The starting design was an 84-residue helical minibinder that rested two of its helices against an Hpt domain-containing protein from Okeania.

Target sequence: MIVEVIENIRQEVQIEGEADLVTDLIDLFIEDTPQQLLAIKEAIDNSATKTLKKSAHSLRGSSGNLGVVRLAEISAILEQKAKAGTITKAEAETLFTQLENEFIIAKSVLEELQV

Starting binder sequence: SRDREAAESVLRRLTVVLEKAEEEYRKTGSPELERLIKAVREAKRQAEEKLREGVTAETVHRAKRALSDAVGGWVRWRAAARAQ

In silico complex, binder last:
Amino acid sequence: MIVEVIENIRQEVQIEGEADLVTDLIDLFIEDTPQQLLAIKEAIDNSATKTLKKSAHSLRGSSGNLGVVRLAEISAILEQKAKAGTITKAEAETLFTQLENEFIIAKSVLEELQV
Amino acid sequence: SRDREAAESVLRRLTVVLEKAEEEYRKTGSPELERLIKAVREAKRQAEEKLREGVTAETVHRAKRALSDAVGGWVRWRAAARAQ
Repeated sequence: MIVEVIENIRQEVQIEGEADLVTDLIDLFIEDTPQQLLAIKEAIDNSATKTLKKSAHSLRGSSGNLGVVRLAEISAILEQKAKAGTITKAEAETLFTQLENEFIIAKSVLEELQV
Repeated sequence: SRDREAAESVLRRLTVVLEKAEEEYRKTGSPELERLIKAVREAKRQAEEKLREGVTAETVHRAKRALSDAVGGWVRWRAAARAQ
């Protein structure tokens, strides 16, 4: 879960007297994720399976790093299906809408955890 | 500069992750930690090179991305190890 992962990051890696690492990592995620979502949408629109796999893989990684489990899970499904060549455009669009919705939720939670 | 100070902070934090991962690797021999250690060492090397050449906002952004991956990998490994 997001809260547990954020607390573990602070406990394990935060250096006393330095800027809050968690704030930096959350800011990075919030700044980068819209661009990753745009790349996924464009890959779906253009039927660019290789780009879709790559973009989904990136979002899976960044989401996982902060414990954003639902985004990571949906991204993993999208990555797997793109790799296997088993995804329809309609299915990809449904998964993309789910990614957008889960990002909105995750962004709200992450912003509350920043100090 | 702010960019230079931010990049140096990223390097110190990458070093903390590296030291923790190396200590646990010596105890466990985990192949996952070996992969993490190699990735973190490469990220540090690249960031140090860019500090020497001149720091930009893009350099800092890339370093922070590498730090996010390093921290995430370490925290996930720790969580899995505790569950066993």

Binder helix 1 lay along the target's stretch from Glu12 to Asp24, which includes a loop carrying Gln14, Ile15, Glu18 and Ala19. It offered Val16 and Val17 to nonpolar side chains, and Arg12, Arg13 and Lys20 to acidic ones. Binder helix 3 crossed the target's helices. Its His61, Lys64 and Arg65 gathered around target Leu28, its Ser68, Asp69 and Arg76 hydrogen-bonded to target Asn65, and its Val71 and Val75 flanked target Ile9.

All structures and binding effects described here were computed, and however plausible, they remain unmeasured predictions. Each round edited the baseline, meaning the best design up to that point.

## Round 1: V71I

V71I was computed to be unfavorable. Binder Val71, on helix 3, had nestled among the target's Ile9, Val13 and Leu25. Isoleucine kept the first two but touched Leu21 in place of Leu25. This hydrophobic patch may have had little room for an extra carbon, and valine stayed.

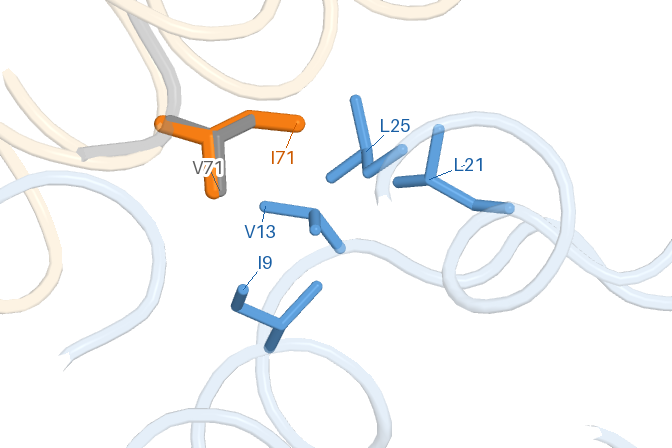
Binder edit V71I beside target Ile9, Val13, Leu21 and Leu25, with the old side chain in gray, the new one in orange and target residues in blue. Here and below, any dashes link polar atoms that lie close in one sampled model; the discussion ignores those that don't recur across predictions.

## Round 2: R65K

Predicted binding was essentially unchanged by R65K. The binder's arginine had leaned on target Leu28 and formed a salt bridge with target Asp32. Lysine kept only the leucine contact, which suggests that the bridge contributed little. The baseline retained arginine.

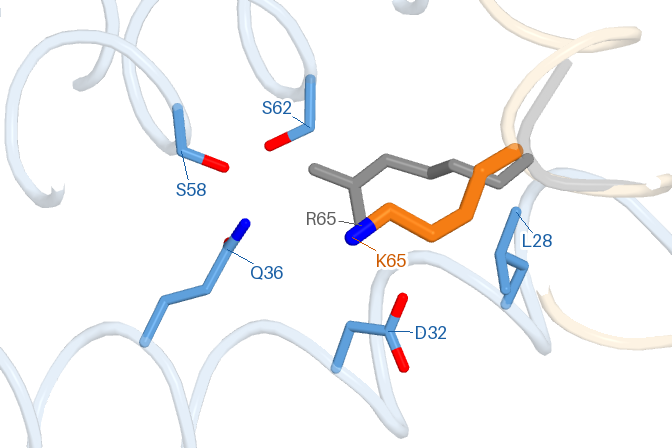
Binder edit R65K, with target residues including Leu28 and Asp32.

## Round 3: R13K and S68G

Together, R13K and S68G underperformed badly in silico and were dropped. On helix 1, lysine preserved the arginine's contacts with target Ala19, Leu21 and Asp24, and added Ile15. On helix 3, glycine kept a backbone hydrogen bond to target Asn65 but lost the one made by the serine side chain. Binder Val71 also parted from target Val13.

Glycine is the likelier culprit, since it removed a bond and tends to destabilize helices, but neither edit was tried alone.

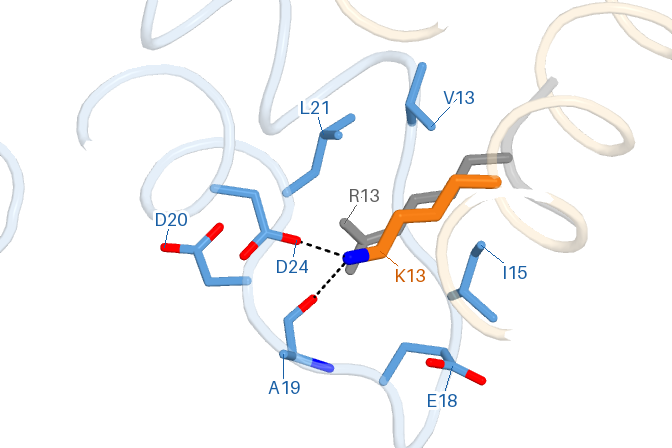
Binder edit R13K, with target residues including Ile15, Ala19, Leu21 and Asp24.

## Round 4: K64F and D69P

With K64F and D69P, predicted binding was much weaker. Phenylalanine extended the lysine's contact with target Leu28 to Asp24 and Leu25. Proline, however, only grazed target Asn65, to which aspartate had hydrogen-bonded. Binder Ser68 lost both its bonds to Asn65, and binder His61 lost its bond to target Asp32.

Proline lacks the amide hydrogen a helix relies on, so it may have distorted helix 3, although the phenylalanine's share is unknown. Neither edit was kept.

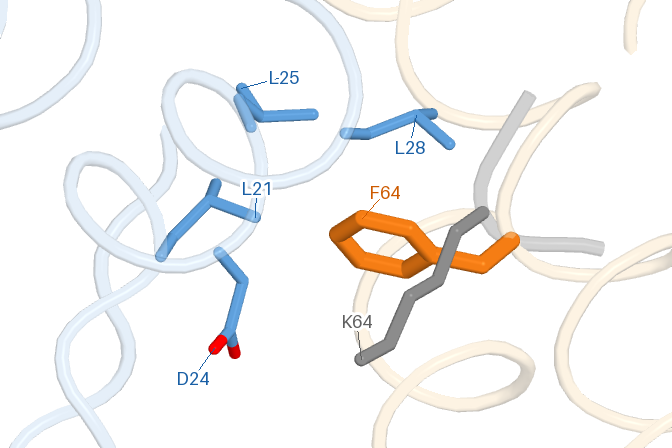
Binder edit K64F beside target Leu21, Asp24, Leu25 and Leu28.

## Round 5: V17L

V17L underperformed the baseline in silico. Binder Val17, on helix 1, had sat against target Val13, whereas leucine found no lasting partner. Leucine branches farther from the backbone, and that shape apparently suited the spot less well despite being just as nonpolar. Valine remained.

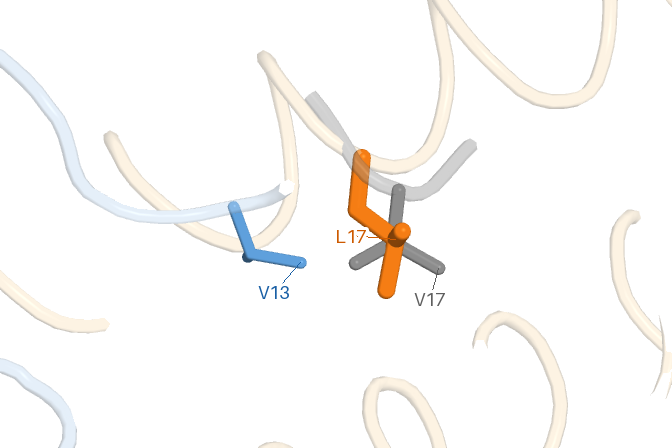
Binder edit V17L beside target Val13.

## Round 6: H61D

Predicted binding weakened with H61D, and the edit was discarded. The binder's histidine had touched target Leu28 and Asp32 and hydrogen-bonded to the latter. Aspartate held on to Leu28, but lost the bond and placed a negative charge near target Glu31. Repulsion from this acidic patch is a reasonable explanation.

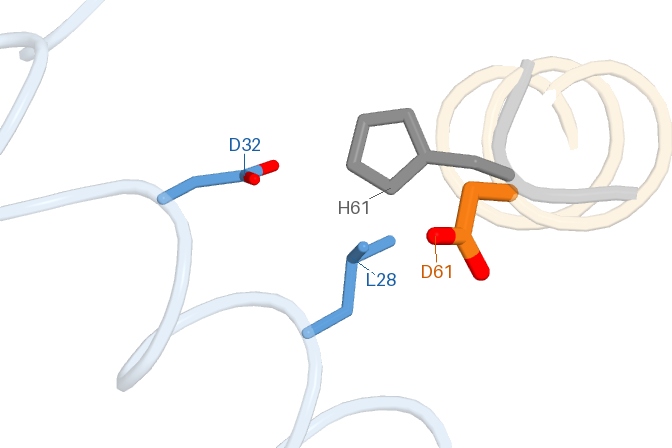
Binder edit H61D beside target Leu28 and Asp32.

## Round 7: S68Y

The S68Y edit was computed to be unfavorable. Tyrosine reached across the target's Leu25, Leu28, Phe29, Ser62, Asn65 and Leu66, and hydrogen-bonded to the backbone of Ser62. In exchange, it gave up both of the serine's bonds to Asn65. The broader contact seemingly could not replace a small polar residue's fit, so binder Ser68 stayed.

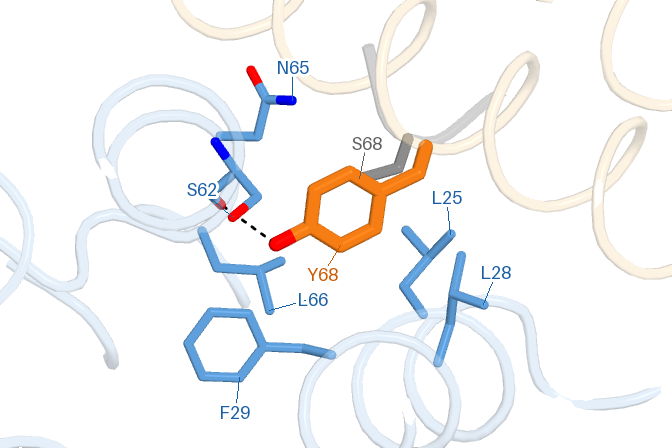
Binder edit S68Y among target Leu25, Leu28, Phe29, Ser62, Asn65 and Leu66.

## Round 8: A63Q

A63Q outperformed the baseline in silico and was carried forward. Neither alanine nor glutamine at this helix 3 position made steady contact with the target, so the contacts do not explain the gain. An indirect effect through the binder's own structure is possible.

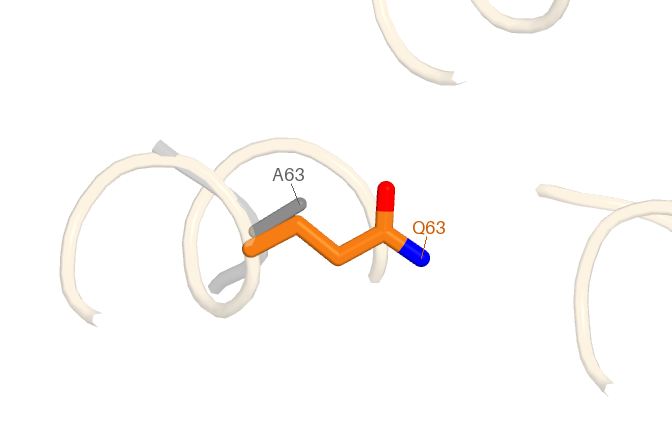
Binder edit A63Q, with no target residue near enough to be drawn.

## Round 9: V75L

V75L made no appreciable difference to predicted binding and was not adopted. Leucine touched target Asn8 and Ile9 just as valine had, while binder Lys20 lost its salt bridge to target Glu12. This part of helix 3 appeared to tolerate a slightly larger aliphatic side chain without profiting from it.

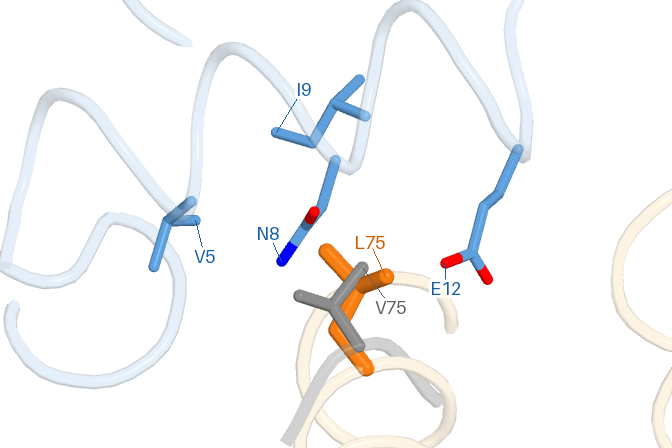
Binder edit V75L beside target Val5, Asn8, Ile9 and Glu12.

## Round 10: G72A and G73D

The pair G72A and G73D was computed to be roughly neutral. Alanine settled against target Asn65, which glycine had only brushed, and binder position 73 stayed clear of the target with either residue. Binder Ser68 lost its backbone bond to Asn65 but kept its side-chain bond. Small gains and losses may have canceled, and both glycines remained in the baseline.

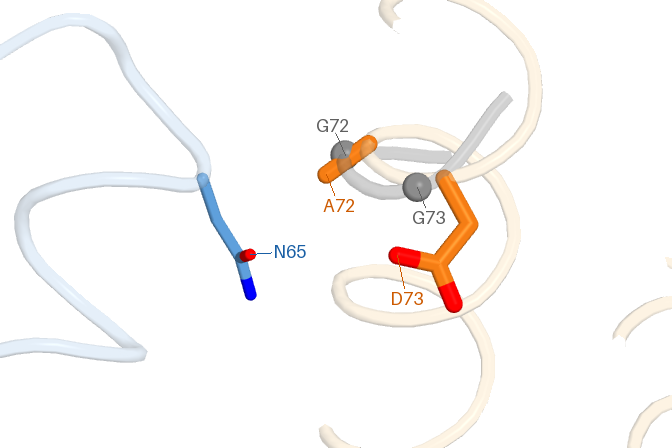
Binder edits G72A and G73D near target Asn65.

## Round 11: H61K

In silico, H61K performed about as well as the baseline, which kept histidine. Lysine maintained contact with target Leu28 and traded the hydrogen bond to target Asp32 for a salt bridge with Glu31. Taken with round 6, this suggests that the acidic patch accepted a neutral donor or a positive charge more readily than another acid.

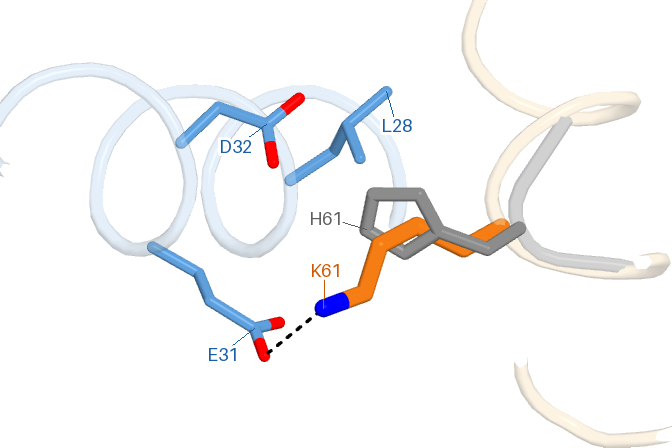
Binder edit H61K beside target Leu28, Glu31 and Asp32.

## Round 12: G72Y and V75Y

Combining G72Y with V75Y was computed to be strongly unfavorable. Where glycine had hardly reached the target, binder Tyr72 pressed against Ile9, Leu25, Asn65 and Leu66. Binder Tyr75 kept the valine's contacts with target Asn8 and Ile9 and added a hydrogen bond to Asn8.

Meanwhile, binder Ser68 lost both bonds to target Asn65, and binder His61 left target Leu28. One or both rings may have wedged helix 3 out of position, and the pair was dropped.

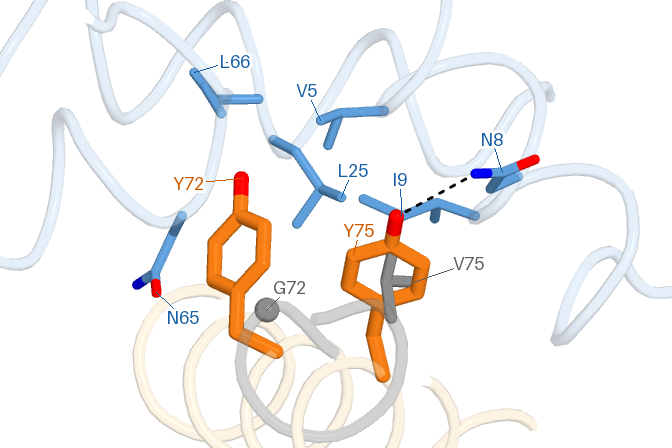
Binder edits G72Y and V75Y near target Val5, Asn8, Ile9, Leu25, Asn65 and Leu66.

## Round 13: D69Q

D69Q led to weaker predicted binding. The longer, neutral glutamine scarcely met target Asn65, to which aspartate had hydrogen-bonded. Binder Ser68 lost both of its bonds there too, and binder Lys20 lost its salt bridge to target Glu12. Added contacts from binder Val71 and Val75 did not compensate. Binder Asp69, which stayed, probably helped hold the polar network around Asn65 together.

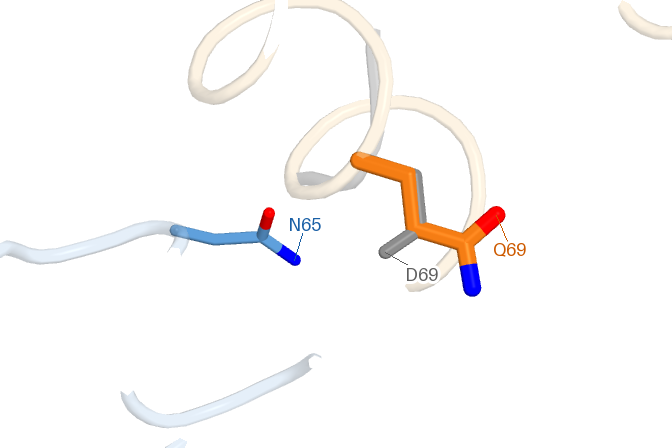
Binder edit D69Q beside target Asn65.

## Round 14: S9G and V16K

Predicted binding grew stronger with S9G and V16K, and both helix 1 edits joined the baseline. Glycine gave up a hydrogen bond that serine had been making to target Glu18. Lysine kept the valine's contacts with target Val13 and Ile15 and added a hydrogen bond to the backbone of Gln14. On helix 3, binder Lys64 and Val71 regained contact with target Leu28 and Leu25, respectively.

Lysine suits such a site in principle, with a hydrocarbon stem for the nonpolar residues and an amine for the loop backbone. Still, the gain can only be assigned to the pair.

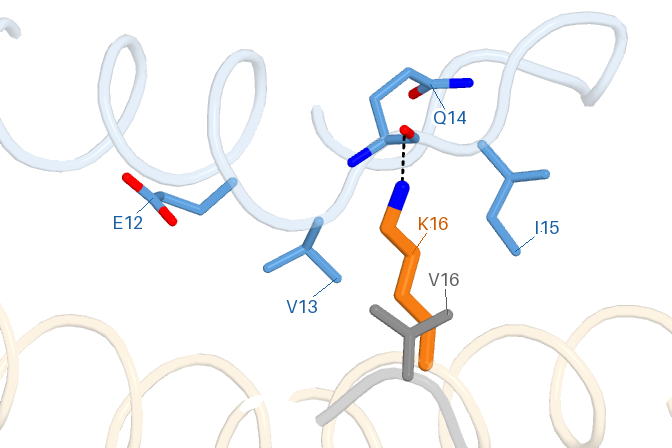
Binder edit V16K beside target Glu12, Val13, Gln14 and Ile15.

## Round 15: K16R

K16R left predicted binding about level, so lysine stayed. Arginine still lay against target Val13 and Ile15 but missed the backbone of Gln14, and binder Lys20 lost a bond to the backbone of target Glu12. Those bonds therefore did not seem essential, and either long, basic side chain served at position 16.

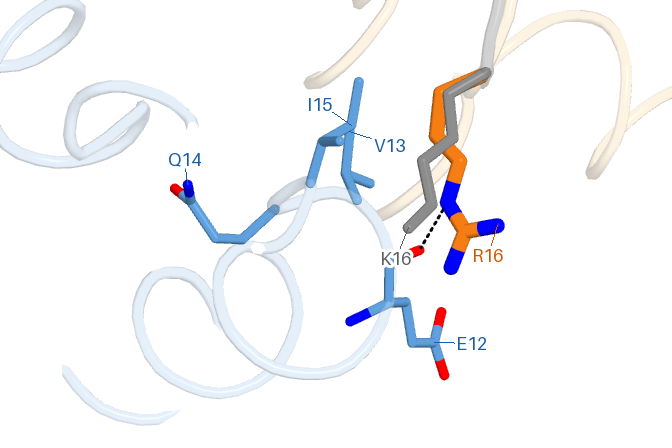
Binder edit K16R beside target Glu12, Val13, Gln14 and Ile15.

## Round 16: R65K

Repeated on the current baseline, R65K was computed to have little effect and was not kept. As in round 2, the binder's lysine preserved contact with target Leu28 and lost the salt bridge to target Asp32, reinforcing the inference that this charge pair was dispensable.

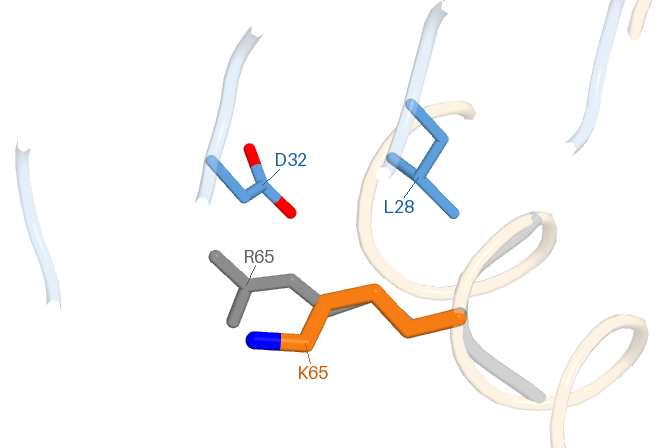
Binder edit R65K beside target Leu28 and Asp32.

## Round 17: R13Y

R13Y was computed to be favorable and became part of the baseline. The binder's arginine had touched target Leu21, bonded to the backbone of Ala19 and paired with Asp24. Tyrosine kept the first two interactions and spread over the target's Val13, Gln14, Ile15 and Glu18, adding hydrogen bonds to Gln14 and the backbone of Ile15.

Binder Lys64 took over the salt bridge with target Asp24, and binder Lys16 gained a bond to the backbone of target Val13. The ring and its hydroxyl probably matched the loop's mix of nonpolar surface and available polar groups.

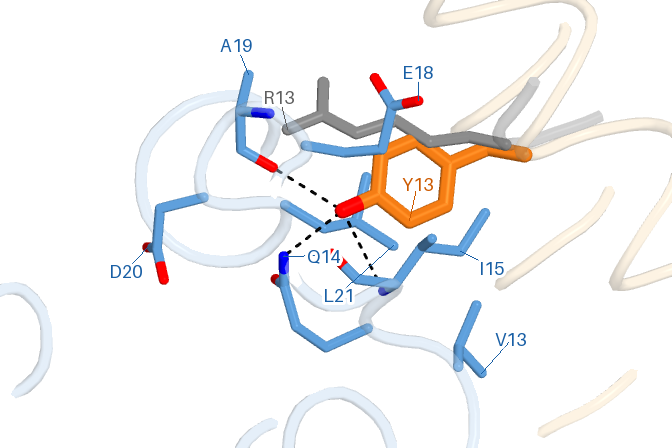
Binder edit R13Y among target residues including Val13, Gln14, Ile15, Glu18, Ala19 and Leu21.

## The final design and the target's preferences

The best design carried S9G, R13Y, V16K and A63Q. Its predicted binding was much stronger than that of the start, and its interface was modelled with confidence.

Final binder sequence: SRDREAAEGVLRYLTKVLEKAEEEYRKTGSPELERLIKAVREAKRQAEEKLREGVTAETVHRQKRALSDAVGGWVRWRAAARAQ

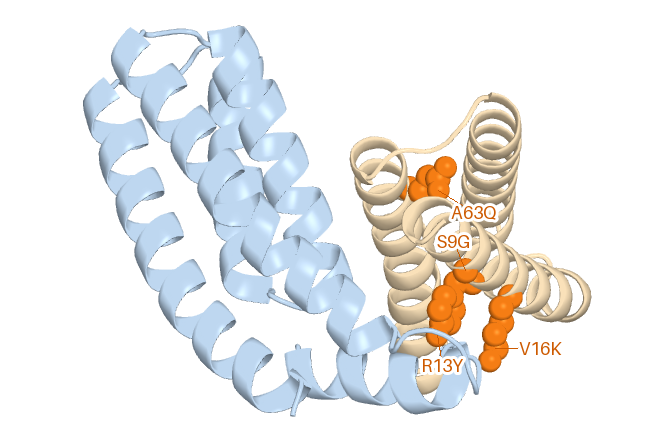
The final complex, with the target in pale blue, the binder in pale orange and side chains that differ from the start as orange spheres.

Along the target's loop, the predictions favored tyrosine at binder position 13, able both to cover surface and to hydrogen-bond. A long, basic residue fitted at position 16, though it first arrived together with Gly9. Glutamine was favored at position 63 for reasons the contacts did not reveal.

Around target Asn65, the predictions favored the short polar side chains of binder Ser68 and Asp69, accompanied by Arg76. Every variant that lost the serine's side-chain bond had weaker predicted binding. Against the target's hydrophobic residues, valine was preferred to the larger alternatives tried at binder positions 17 and 71, while position 75 accepted valine or leucine.

Near the target's Glu31 and Asp32, there was more freedom: histidine or lysine at binder position 61, and arginine or lysine at 65. Binder Arg12, Lys64 and Arg78 paired with target Glu18, Asp24 and Glu12 in the final model, but their individual value was not tested.

The predictions argued against an acid at binder position 61, tyrosine at 68, glutamine at 69 and tyrosines at 72 and 75 together. Glycine at 68 and proline at 69 also call for caution, although each was tried only alongside another edit. On helix 3, the models favored keeping the close polar fit to target Asn65 over adding bulk to touch more of the target.